The starting design was a 63-residue minibinder that lay with its second strand paired against a strand of its target, a PKD domain-containing protein from Actinomadura.

Target sequence: MFVTPPPKTPTADVVAMAWASFELPAPSPHTNPSGRSWVALPTYLWVDPSGWRPLRARAAVDGQTVTMTGTPRRVEWSLGDGAVGCDGPGTPYRPGGPPSNCSYAYRRSGSYTVTATAYYSVSWTCEGACDARGGTYGTFPVSASTSLTVQEIQTRTTG

Starting design: MKKEIGLLTFYLINKNGKIVAKVIFEYYLDNTKSPEKAEKGLREFAEKKGLSLRVVRKDKKYQ

Binder residues K22, I24 and E26 made backbone hydrogen bonds with target A60, R58 and R56. Binder L12, A21, V23 and F45 gathered around M17 on a target helix, while binder Y28 rested among the target's loops. All structures and effects described here were computed, not measured.

## Candidate 1: I5N and E26V

In the binder's first strand, I5 leaned on target R53, and in the second, E26 formed hydrogen bonds and a salt bridge with target R56. Predicted affinity was far lower with both replaced, and the starting design remained the incumbent. The candidate could not be placed reliably on the target. Losing the salt bridge may have mattered, but neither change was tested alone.

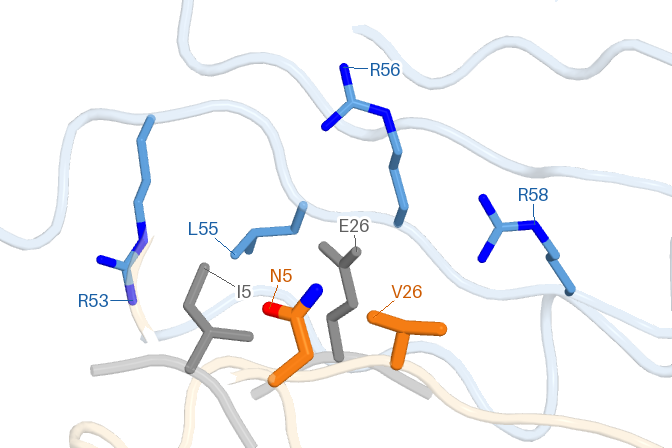
E26V and I5N near target R53, L55, R56 and R58, with old side chains gray, new ones orange and target residues blue. Here and below, any dashes link polar atoms that lie close in one sampled model; the description keeps to bonds found in a majority of the models.

## Candidate 2: Y62N

Binder loop residue Y62 had no lasting contact with the target. Asparagine left predicted affinity about the same and was not kept. It found no partner either, which probably explains the indifference.

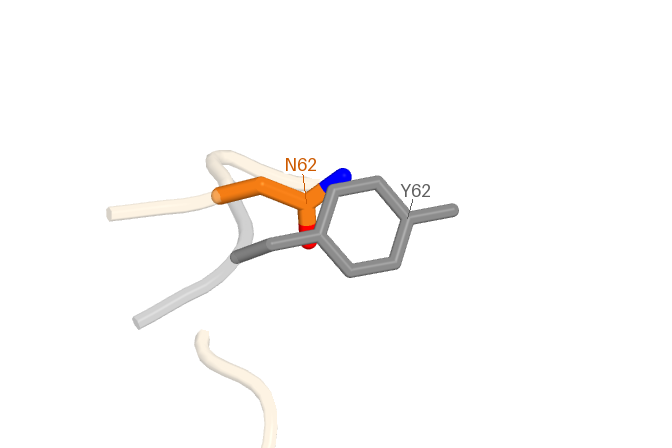
Y62N, with no target residue near enough to draw.

## Candidate 3: I24W and A38Y

Binder I24 paired its backbone with target R58, and A38, in the binder's helix, sat against target S21. The predicted effect was strongly negative, and both changes were dropped. No dependable bound arrangement emerged. Either large ring could have crowded a close-fitting surface.

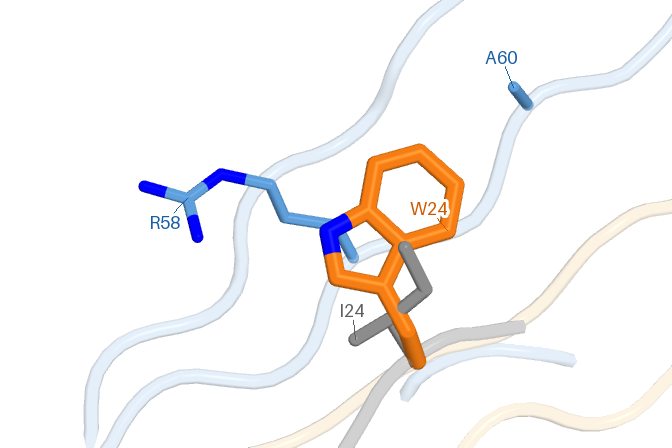
I24W beside target R58 and A60.

## Candidate 4: N31D

N31, in the loop before the binder's helix, only grazed target P25. With aspartate there, predicted affinity was higher, and this candidate became the incumbent. D31 touched the same proline just as lightly, so the contacts did not explain the gain.

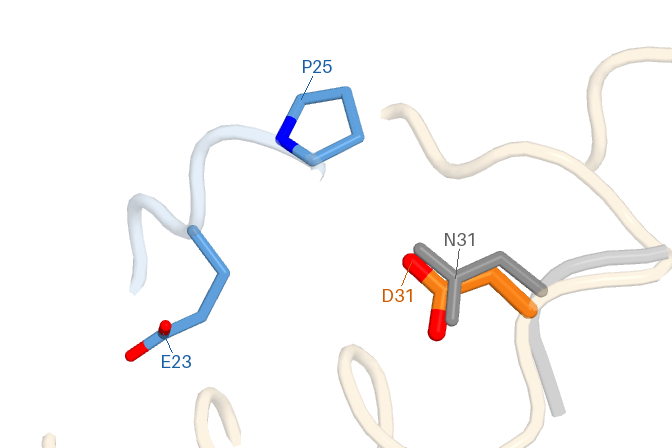
N31D near target E23 and P25.

## Candidate 5: I5L and Y28K

Binder I5 lay against target R53 and L55. Binder Y28, in the second strand, touched both of these plus target P25 and G51, and hydrogen-bonded to the glycine's backbone. The pair gave far lower predicted affinity and was discarded. Its position on the target was uncertain. Lysine plausibly could not replace the ring's broad packing, though I5L may have contributed.

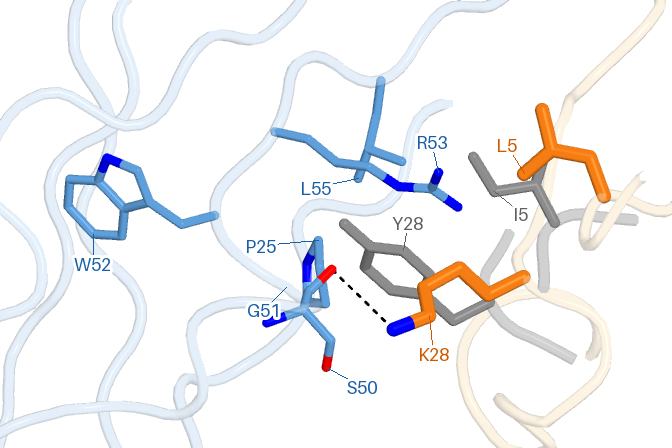
Y28K and I5L among target P25, G51, R53 and L55.

## Candidate 6: F45Y

From the binder's helix, F45 covered A16, M17 and A20 on the target's helix. The predicted effect was roughly neutral, so the incumbent stood. Tyrosine preserved that packing and added a hydrogen bond to the backbone of target D13, which perhaps only repaid the cost of taking its hydroxyl out of water.

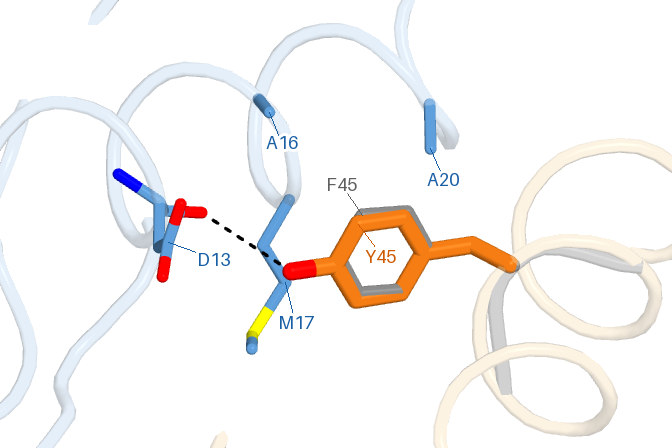
F45Y against target D13, A16, M17 and A20.

## Candidate 7: L12N

L12, in the binder's first strand, pressed against target M17. Predicted affinity came out far lower, and leucine stayed. Asparagine scarcely reached the methionine, and a new salt bridge from binder K49 to target D13 did not compensate. A polar amide probably suited this hydrophobic cluster poorly.

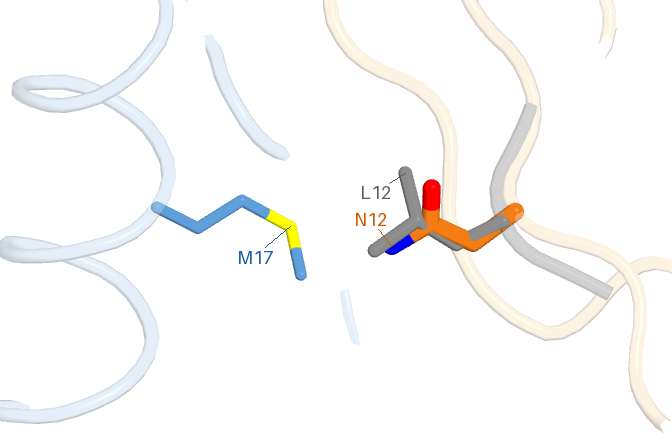
L12N beside target M17.

## Candidate 8: V20P

V20, in the binder's pairing strand, brushed target A60 and V61. Proline had a strongly negative predicted effect and was rejected. It retained only a faint contact with target V61. Proline lacks a backbone NH and restricts backbone shape, so it may have distorted the strand.

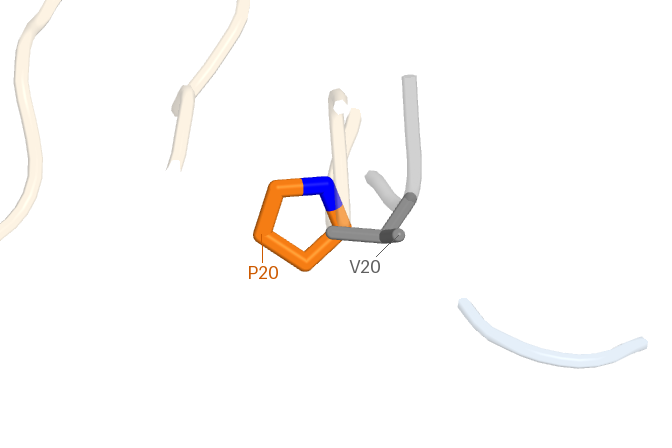
V20P, with no target residue within drawing range.

## Candidate 9: K22R and L42V

Binder K22 paired with the backbone of target A60, while L42 in the binder's helix met target S21. Predicted affinity was lower, leaving the incumbent in place. Arginine kept the backbone bond, valine touched target A20 and S21, and binder F25 also reached that serine. These contacts offered no clear cause for the loss.

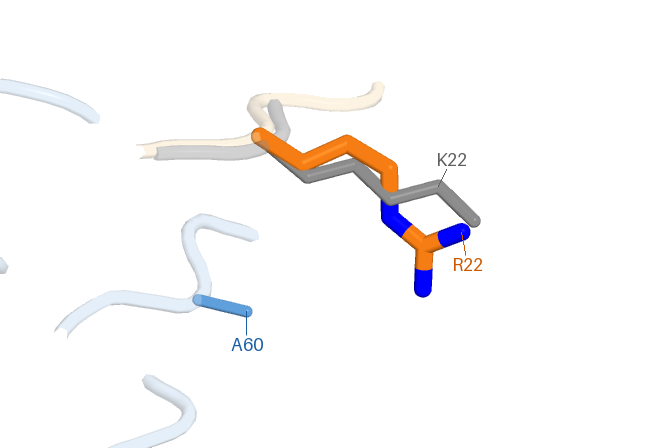
K22R beside target A60.

## Candidate 10: D31A

The binder's recently acquired D31 made only glancing contact with target P25. Alanine brought far lower predicted affinity, so aspartate was retained. The alanine also skimmed target S50, G51 and R53, and binder D30 gained a salt bridge to that arginine. However, binder K3 and I5 lost packing, and binder E26 lost a hydrogen bond. Aspartate may have held the loop in a shape that supported those contacts.

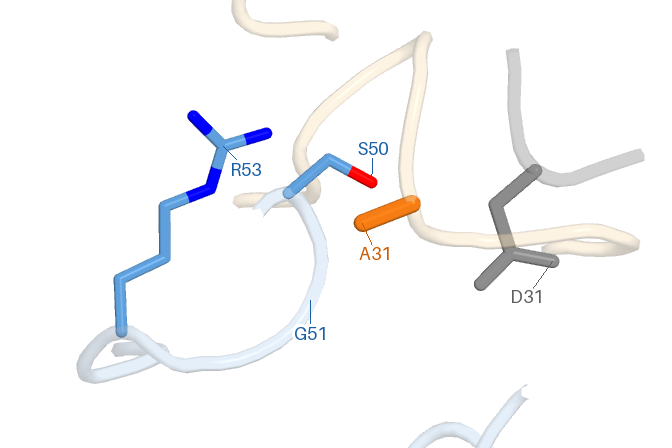
D31A near target S50, G51 and R53, with the old binder laid onto the new pose.

## Candidate 11: K3H and A21V

K3, in the binder's opening loop, rested on target S50 and G51, and binder strand residue A21 touched target M17. Together the changes were strongly negative for predicted affinity, and neither was kept. Histidine made no stable contact. Valine reached target M17 and V61, but binder L12 and V23 lost the methionine, and binder I5 lost target R53. Crowding by valine, release of the loop, or both could have been responsible.

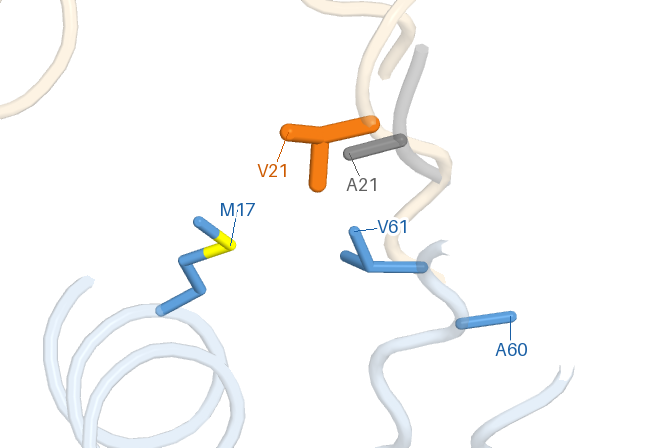
A21V among target M17, A60 and V61.

## Candidate 12: A38S and F45Y

On the binder's helix, A38 abutted target S21 and F45 covered target A16, M17 and A20. The predicted effect was positive, and both changes entered the incumbent. Serine hydrogen-bonded to the backbone of target S21, tyrosine to that of target D13, and binder L42 gained a backbone bond with target A20. Because F45Y alone had been neutral, the serine's bond probably supplied the gain, alone or in concert with tyrosine.

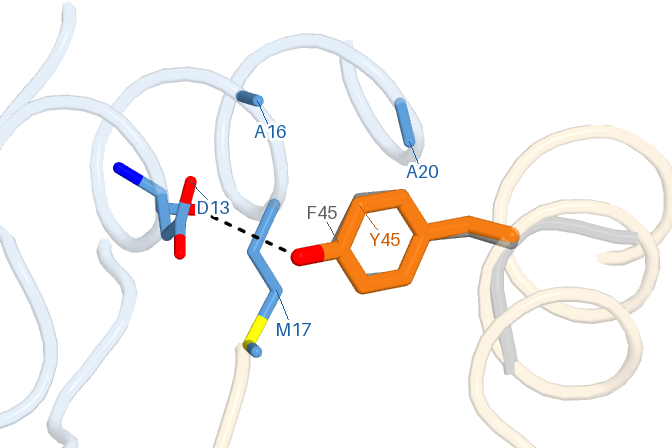
F45Y alongside target D13, A16, M17 and A20.

## Candidate 13: V23I and S34N

V23 in the binder's pairing strand contacted target M17 and A59, while S34 in its helix lightly touched target E23 and P25. Predicted affinity was much lower, and the pair was set aside. Isoleucine lost target M17, as did binder A21, and asparagine lost target P25. The extra carbon may have disturbed the fit around the methionine, although the two effects were not separated.

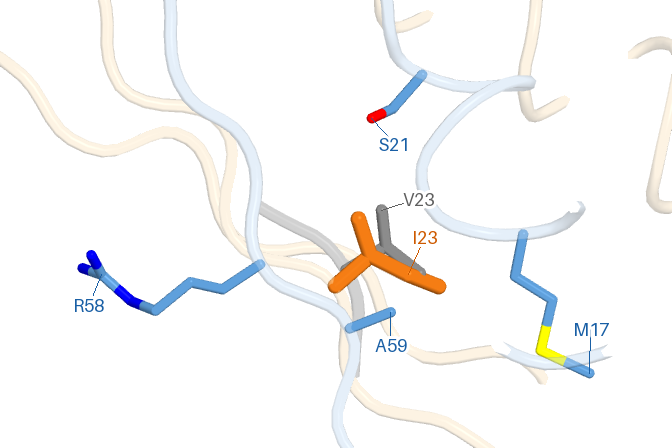
V23I near target M17, S21, R58 and A59.

## Candidate 14: K2L and S34T

Binder loop residue K2 had no consistent partner, and binder S34 only skirted target E23 and P25. Higher predicted affinity made this candidate the incumbent. Leucine settled against target S50 and R53, and threonine made fuller contact with target E23 and P25. Added nonpolar contact at either position could account for the improvement.

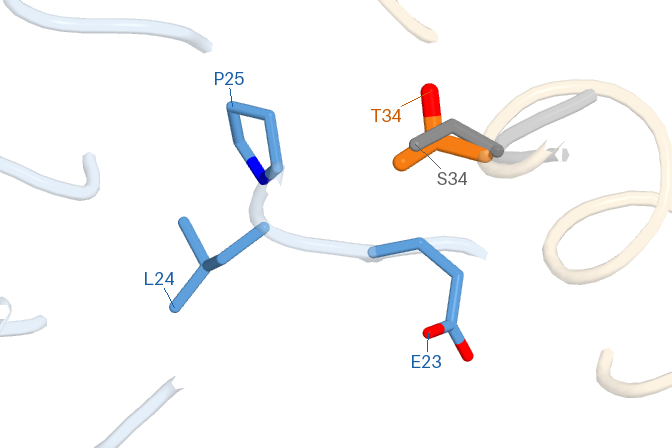
S34T beside target E23, L24 and P25.

## Candidate 15: L42M and K48E

In the binder's helix, L42 touched target S21 and shared a backbone bond with target A20, whereas K48 had no regular contact. Predicted affinity was essentially unchanged, and the incumbent held. Methionine lay against both target residues without the backbone bond, and binder F10 and F25 reached target S21. Glutamate stayed unengaged. The gains and losses may have cancelled.

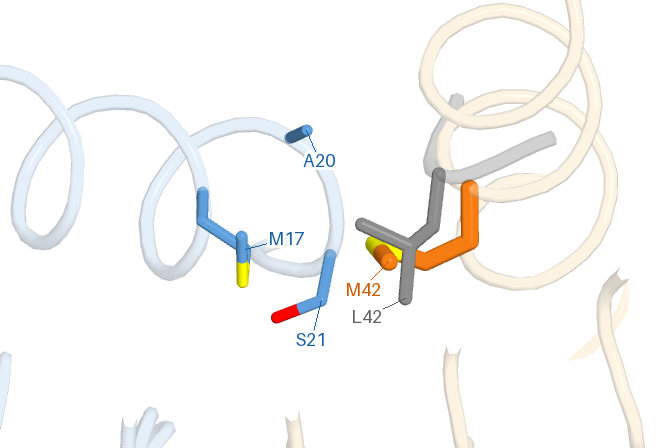
L42M near target M17, A20 and S21.

## Candidate 16: E26R

Binder E26 held target R56 through packing, hydrogen bonds and a salt bridge. Reversing its charge had a large negative predicted effect, so glutamate remained. Arginine preserved the backbone pairing but put two positive charges together. Binder L2 and K3 also lost contacts, though binder Y28, D30 and L42 gained some. Repulsion in place of the salt bridge was the likeliest cause.

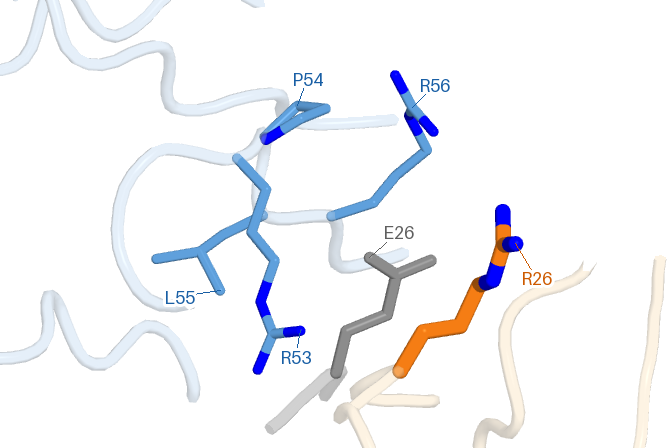
E26R near target R53, P54, L55 and R56.

## The final design

Candidate 14 was the best overall, carrying K2L, N31D, S34T, A38S and F45Y. Its predicted affinity was far higher than the starting design's, and its interface was modelled with confidence.

Final design: MLKEIGLLTFYLINKNGKIVAKVIFEYYLDDTKTPEKSEKGLREYAEKKGLSLRVVRKDKKYQ

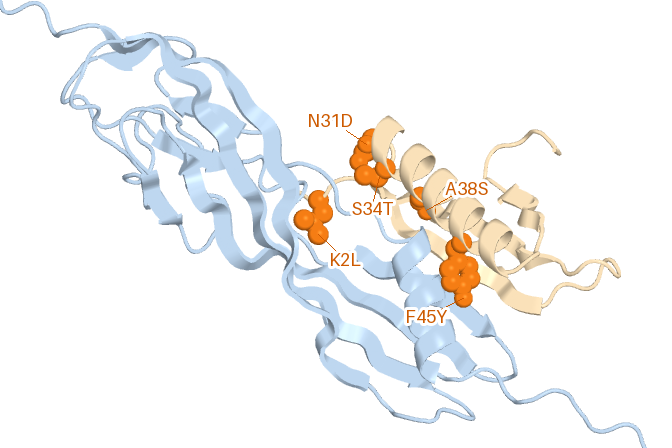
The final complex, with the target pale blue, the binder pale orange and side chains that differ from the start as orange spheres.

The predictions favored a binder strand whose positions 22, 24 and 26 paired with target A60, R58 and R56, with an acidic side chain at 26. Around target M17 they favored a snug hydrophobic group of binder L12, A21 and V23, plus an aromatic ring at 45. Binder K3, I5 and Y28 covered the target's S50 to L55 stretch, though none was varied alone. Aspartate was preferred at binder position 31, as were serine at 38 together with tyrosine at 45, and leucine at 2 together with threonine at 34.

In the binder, the predictions argued against a positive charge at 26, a polar amide at 12, proline at 20 and alanine at 31. Less certainly, since the changes came in pairs, they also disfavored extra bulk at 21, 23 and 24, a large ring at 38, and losing the ring at 28.